# A nanobody against a four helix bundle protein from Bacteroidota

The surface covered by this nanobody (VHH) was almost entirely helical, with leucine and aromatic side chains lying among lysines and glutamates. It belonged to a four helix bundle protein from Bacteroidota, of which the sequence below may be one domain.

Target sequence: MRDYQKLDVWKKSHLMVLYVYKFILPDFPAHEKYDLQSQVKRAAYSVPLNIVEGAGRRTEKDFAHFLDNALGSVQEMEYACFLAKDLEYLEESKYLEIYKMVGEVKAMLIGLIKHLRP

Starting binder: EVQLVESGGGLVQPGRSLTLSCAASGFTANDYVMTWYRQAPGKQRELVAFIDRDLSFYADSVKGRFTISRDNAKNSIYLQMNSLRPEDTALYYCAATRPEDLGYPNGLVYWGQGTQVTVSS

Structure prediction before any mutation:
Amino acid sequence: MRDYQKLDVWKKSHLMVLYVYKFILPDFPAHEKYDLQSQVKRAAYSVPLNIVEGAGRRTEKDFAHFLDNALGSVQEMEYACFLAKDLEYLEESKYLEIYKMVGEVKAMLIGLIKHLRP
Amino acid sequence: EVQLVESGGGLVQPGRSLTLSCAASGFTANDYVMTWYRQAPGKQRELVAFIDRDLSFYADSVKGRFTISRDNAKNSIYLQMNSLRPEDTALYYCAATRPEDLGYPNGLVYWGQGTQVTVSS
């Protein structure tokens, strides 16, 4: 049993979700509420949620499986934010900030998965 | 009644330090995501830092120079600003949002009135 609150990847992903909710989601136009905005929202909170669920698993194989899911979600969010920027919903500065946060979380997930799957 | 009161602003020379305070009343600040914003004349309001319990986020422009902190006994948050630059000149204000109100268009946000920081020779 792992305490997910001690995992650096959880801490960074939680802060990433807070940034998305506070600074990314409000910039979407109303017609995207059930489309691109919804996709960004779901991808964002799925990252720490999968980390938390994986931390509760007994085996390293199961933990790594949930971290794979988290990695997929952060990549989905990365693309959706890039698309939002290209559609001019997001300012460049907000996009660059979330891009950096995503990169940190991705690197942490990849490293942890590699450690669990020698 | 919910209230946020900022203090500690002033005129300082470049390279000096300043500490801002945000005192909360009418609610428990530790239950909220507490945020420092700033707005310079002619510019958009920008994020400086936020704190959720013991986790802190910093905008790149202030990372390594500014520190957000919380004092639960005084129901207050602080912004320690080191190595101040003319670009940090702005009206600084704090805001409080419950985690469950984040991301909603009509989510409740409490705002302070702000405290001016001016960095010049």

All structures and outcomes here were predictions, with no binding experiments behind them. Each step mutated the incumbent, meaning the best design so far, and was compared with it. Residues were numbered sequentially along each chain, not by an antibody scheme.

## CDR2 and CDR1 along the helix from H14 to F23

In step 1, D52K was predicted to make the nanobody bind worse. D52 in CDR2 had formed a hydrogen bond with target H14 and rested against L18. The variant could not be placed reliably, but a long, positive lysine was probably a poor substitute for a short hydrogen bond acceptor.

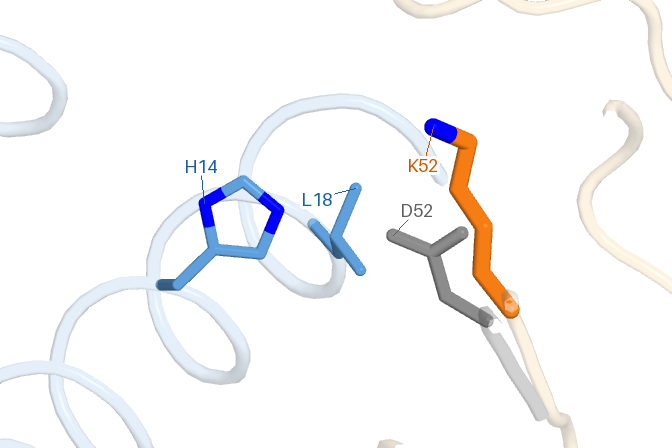
D52K beside target H14 and L18, with the old side chain gray, the new one orange and target residues blue. Here and below, any dashes link polar atoms that lie close in one sampled model; only those that persist from model to model count as bonds in the text.

With F50Y in step 2, the binder's predicted hold loosened. F50 had lain against target L18, Y19 and F23. The tyrosine variant had no dependable pose, though its added hydroxyl may have been costly to bury in this largely nonpolar patch.

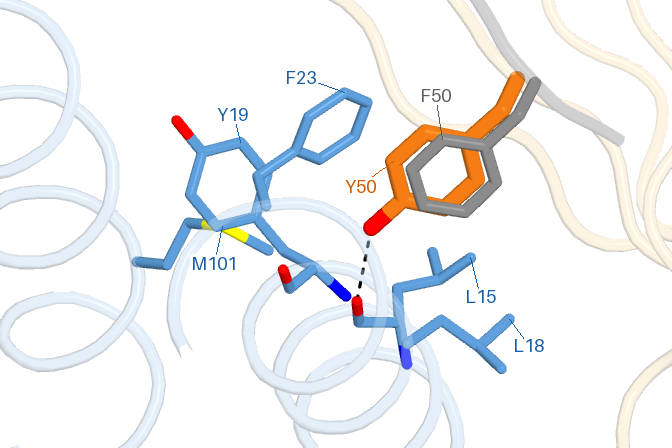
F50Y with target L15, L18, Y19, F23 and M101.

When introduced in step 3, V33W impaired modelled binding. V33 in CDR1 had made no steady contact with the target, and the variant's placement was uncertain. With no contact to lose, crowding by the large indole ring was a plausible cause.

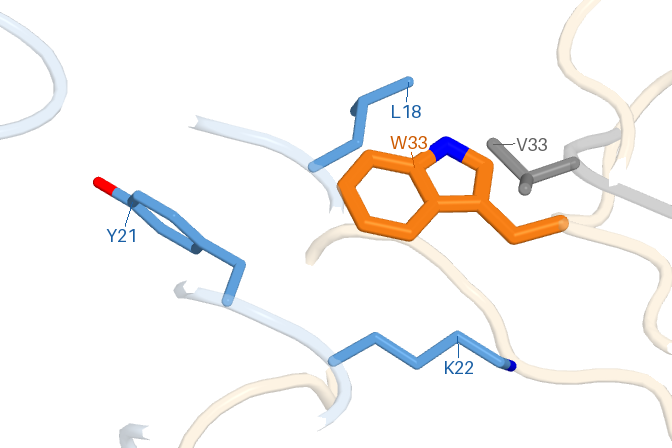
V33W with target L18, Y21 and K22.

## The patches around target W10 and K22

The pair L55M and L102M in step 4 likely disfavored complex formation. Binder L55 had nestled against target W10, K11, H14 and L15, while L102 in CDR3 had covered Y21 and K22. Flexible methionines may have fitted less snugly than branched leucines, but no trustworthy pose emerged and neither mutation was tested alone.

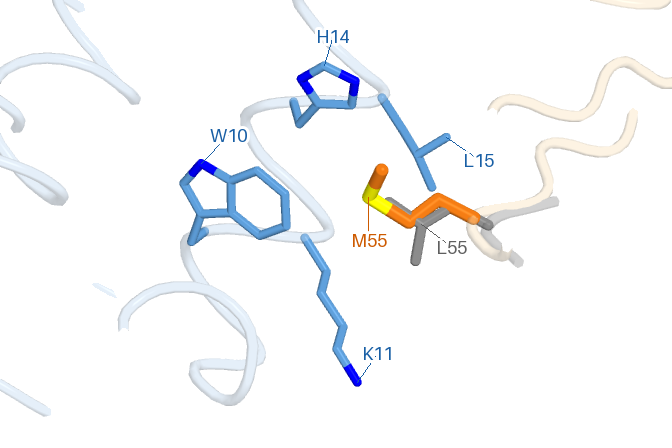
L55M with target W10, K11, H14 and L15.

In models of the complex, the R53Q and T97Y variant of step 5 bound less favorably than the incumbent, which was still the starting design. Binder R53 had only grazed target H14, whereas T97 had made a hydrogen bond to target K22. A bulky tyrosine might have disrupted that bond, although the variant's geometry was unresolved and either mutation could have been responsible.

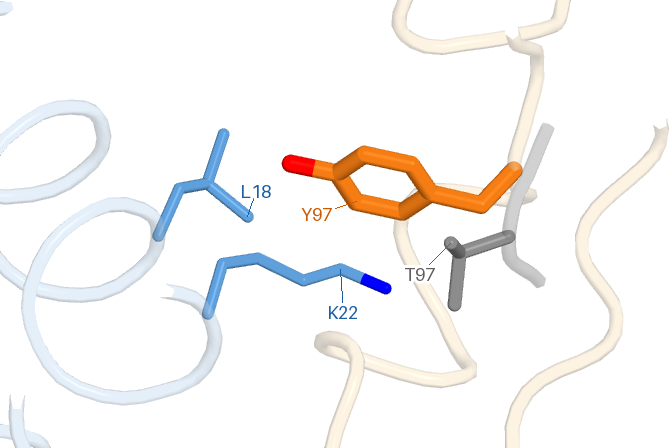
T97Y with target L18 and K22.

## CDR2 beside target E97

In step 6, F57H and A59N together were predicted to make the nanobody bind better, and both were kept. Binder F57 had leaned on target Y19, E97 and M101. Histidine stayed against M101 and formed a hydrogen bond to E97, while binder N59 merely brushed E97. A polar ring plausibly suited the carboxylate better than phenylalanine did, but this step did not separate the mutations.

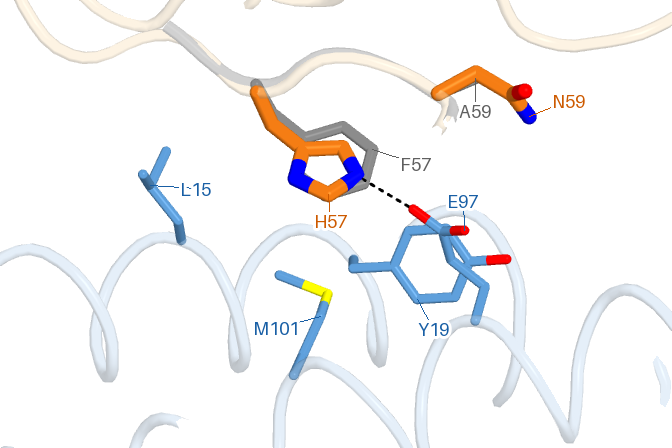
F57H and A59N with target L15, Y19, E97 and M101.

With H57D in step 7, the predicted hold loosened sharply. No reliable pose remained to compare with the histidine's contacts to target E97 and M101. Aspartate probably brought a repelling charge toward E97, and it offered no ring to cover the methionine.

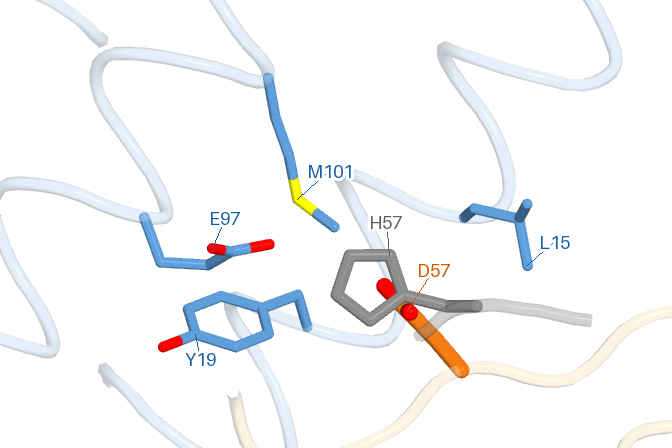
H57D with target L15, Y19, E97 and M101.

## The CDR loops facing target K22, W10 and Y21

Introducing V33L in step 8 improved computed binding, and the mutation joined the incumbent. Leucine reached target K22, which valine had not steadily touched, while binder T35 lost its contact with that lysine. Lysine has a long hydrocarbon stem, and leucine seemed long enough to meet it without the bulk of tryptophan.

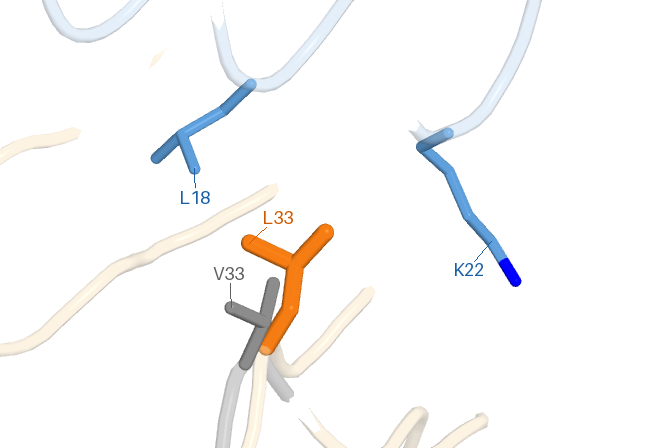
V33L with target L18 and K22.

L55R with T97Y in step 9 was predicted to disfavor complex formation strongly. The mutations replaced the leucine on the target's W10 to L15 patch and the threonine bonded to target K22, and the variant could not be positioned with confidence. Arginine near target K11 may have been repelled, but its share of the loss was unknown.

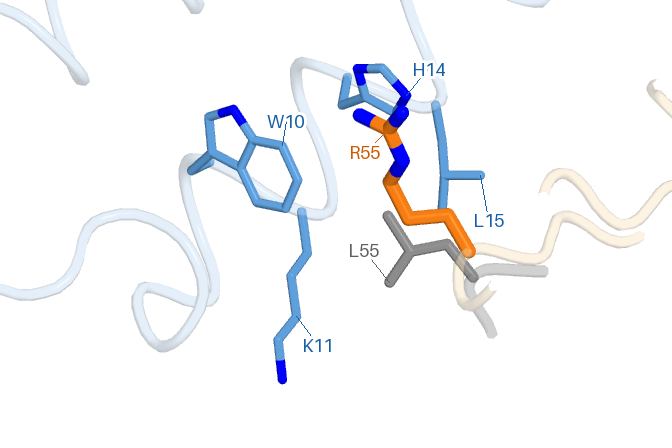
L55R, with the variant laid onto the earlier design's pose, beside target W10, K11, H14 and L15.

In the modelled complex, the G103F variant of step 10 bound less favorably than the incumbent. G103 in CDR3 had shared a backbone-to-backbone hydrogen bond with target Y21. Phenylalanine instead lay against Y21 and made a backbone hydrogen bond to target K41, an exchange that apparently did not repay the loss.

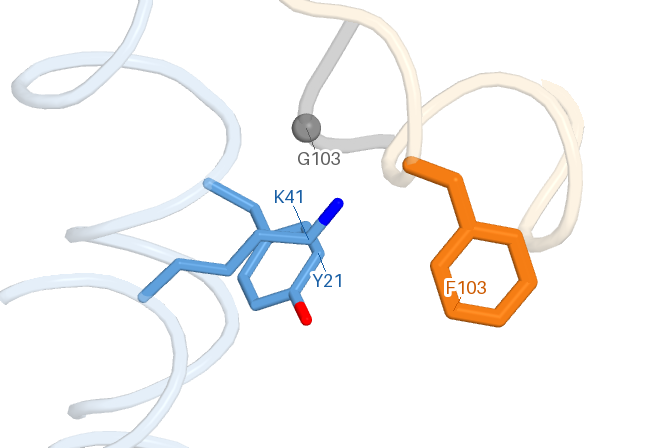
G103F, with the old binder laid onto the new pose, beside target Y21 and K41.

## The CDR2 strand over target L15 and E97

In step 11, Y58S made the nanobody bind better in the predictions and was carried forward. Tyrosine and serine alike only skimmed target E97, so their own contacts did not explain the gain. Elsewhere, binder F50 picked up target L15 and binder D60 gained a backbone hydrogen bond to E97, suggesting that the smaller residue let its neighbors settle closer.

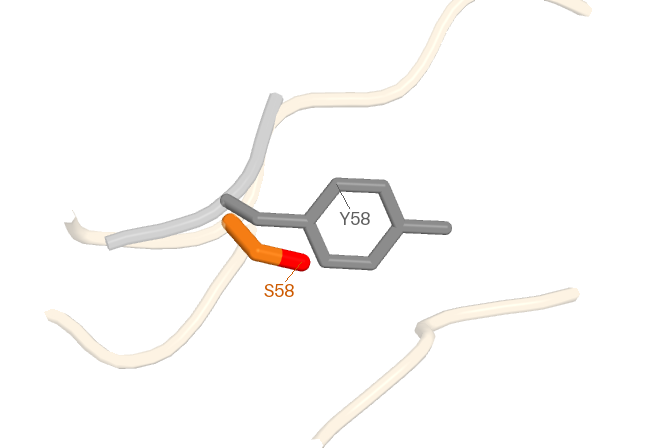
Y58S, with no target residue close enough to be drawn.

With F50L in step 12, the modelled hold weakened. Phenylalanine had pressed against target L15, L18, Y19 and F23, whereas leucine scarcely reached L15, Y19 and F23. A new hydrogen bond from binder N59 to target E97 did not make up the difference. Together with F50Y, this pointed to a site suited to a plain aromatic ring.

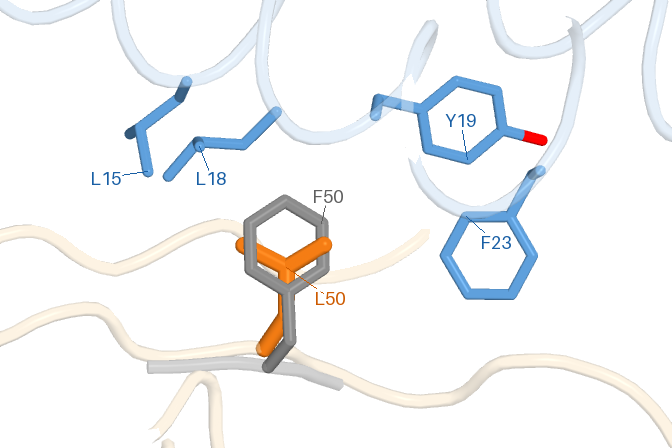
F50L with target L15, L18, Y19 and F23.

When introduced in step 13, H57Y impaired predicted binding. Like histidine, tyrosine formed a hydrogen bond to target E97 and touched M101, and it also reached L15. The contacts therefore did not account for the loss, though the larger ring may have fitted less comfortably.

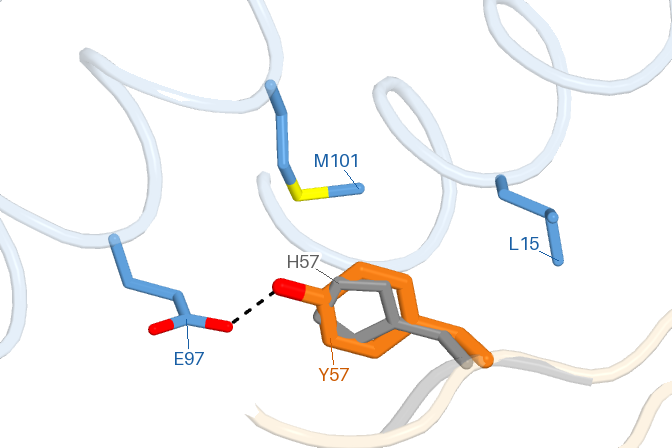
H57Y with target L15, E97 and M101.

## Around target lysines K22, K11 and K41

L33D with Y104I in step 14 likely disfavored complex formation by a wide margin. Aspartate formed a salt bridge with target K22, and binder T35 and F50 also gained contacts with that lysine, but binder T97 lost its hydrogen bond to it. I104 lacked the tyrosine's faint contact with target P26. Stripping water from the carboxylate may have cost more than the salt bridge returned, although Y104I could also have contributed.

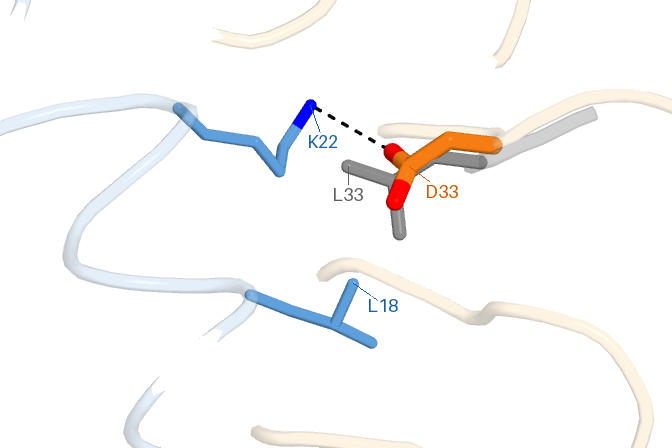
L33D with target L18 and K22.

In models of the complex, the L55E variant of step 15 bound far less favorably than the incumbent. Glutamate still touched target K11 and L15 but lost W10 and H14, and it made no salt bridge with K11. This single mutation suggested that the patch needed a hydrophobic partner, with the earlier paired mutations also consistent with a preference for leucine.

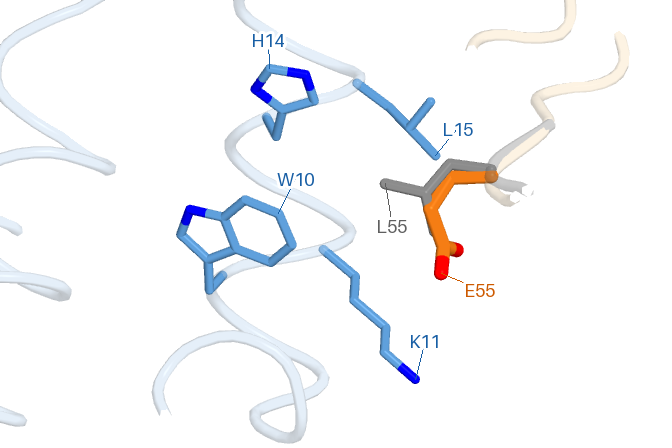
L55E with target W10, K11, H14 and L15.

In step 16, T97D and N106G left predicted binding about the same, and neither was kept. Aspartate replaced the threonine's hydrogen bond to target K22 with a salt bridge, while binder position 106 made no steady contact before or after. One small polar partner for the lysine seemed about as good as the other, unless the mutations offset each other.

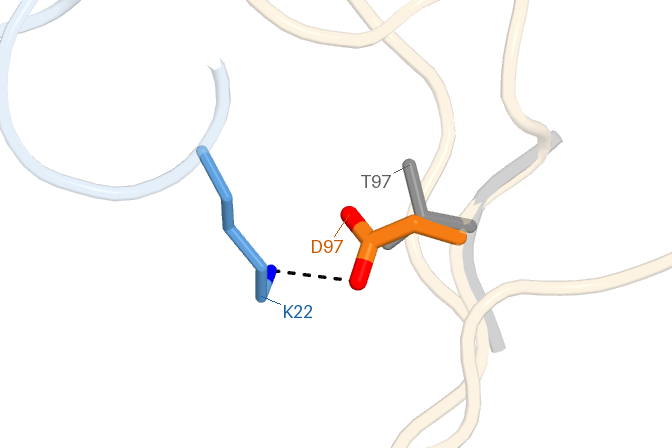
T97D with target K22.

With N59A and G103E in step 17, the predicted hold tightened, and both were kept. Binder position 59 returned to its starting alanine and still only brushed target E97. E103 gave up the glycine's backbone bond but lay along target Y21 and L25 and formed a salt bridge with K41. That charge pairing, unavailable to phenylalanine, was a plausible source of the gain, though G103E was not tested alone.

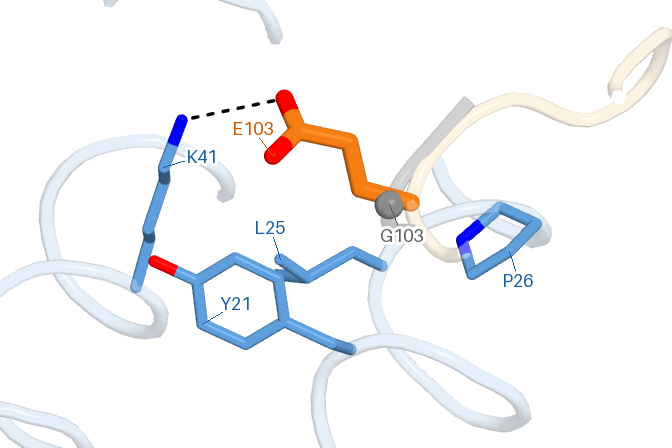
G103E with target Y21, L25, P26 and K41.

## The whole interface

The best design was the one from step 17, which differed from the start by V33L, F57H, Y58S and G103E. It was predicted to bind far better than the starting binder, and its interface was modelled with confidence.

Final binder: EVQLVESGGGLVQPGRSLTLSCAASGFTANDYLMTWYRQAPGKQRELVAFIDRDLSHSADSVKGRFTISRDNAKNSIYLQMNSLRPEDTALYYCAATRPEDLEYPNGLVYWGQGTQVTVSS

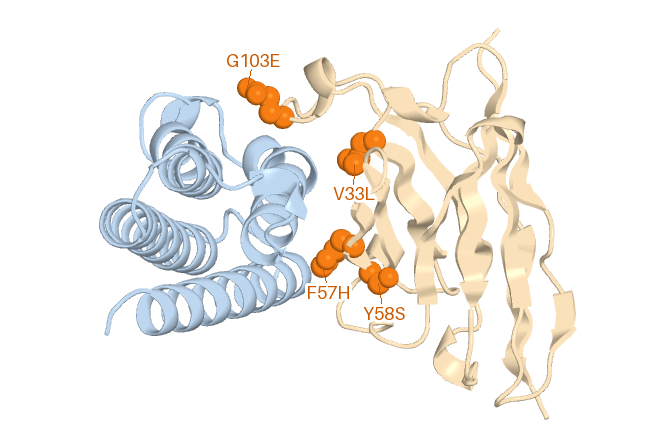
The final complex, with the target pale blue, the binder pale orange and side chains that differ from the start as orange spheres.

The predictions favored a hydrophobic center, with binder F50 on target L15, L18, Y19 and F23, flanked by framework Y37 and L47, and with binder L55 on the W10 to L15 patch. Leucine at binder position 33 suited target K22, which L102 also covered.

Around that center, they favored well-placed polar partners: binder D52 for target H14, H57 for target E97, and a small hydrogen bond acceptor at 97 for target K22. Glutamate at 103 probably helped by pairing with target K41, while framework D60, never varied, paired with target K100. Serine was preferred to tyrosine at binder position 58.

The predictions disfavored charge at binder position 55, lysine at 52, aspartate or tyrosine at 57, tyrosine or leucine at 50, and large aromatic rings at 33 or 103. Tyrosine at 97 and aspartate at 33 also fared poorly, though only tested alongside other mutations. A nearby target lysine was not enough to make an acidic side chain useful, particularly where it displaced a well-packed leucine.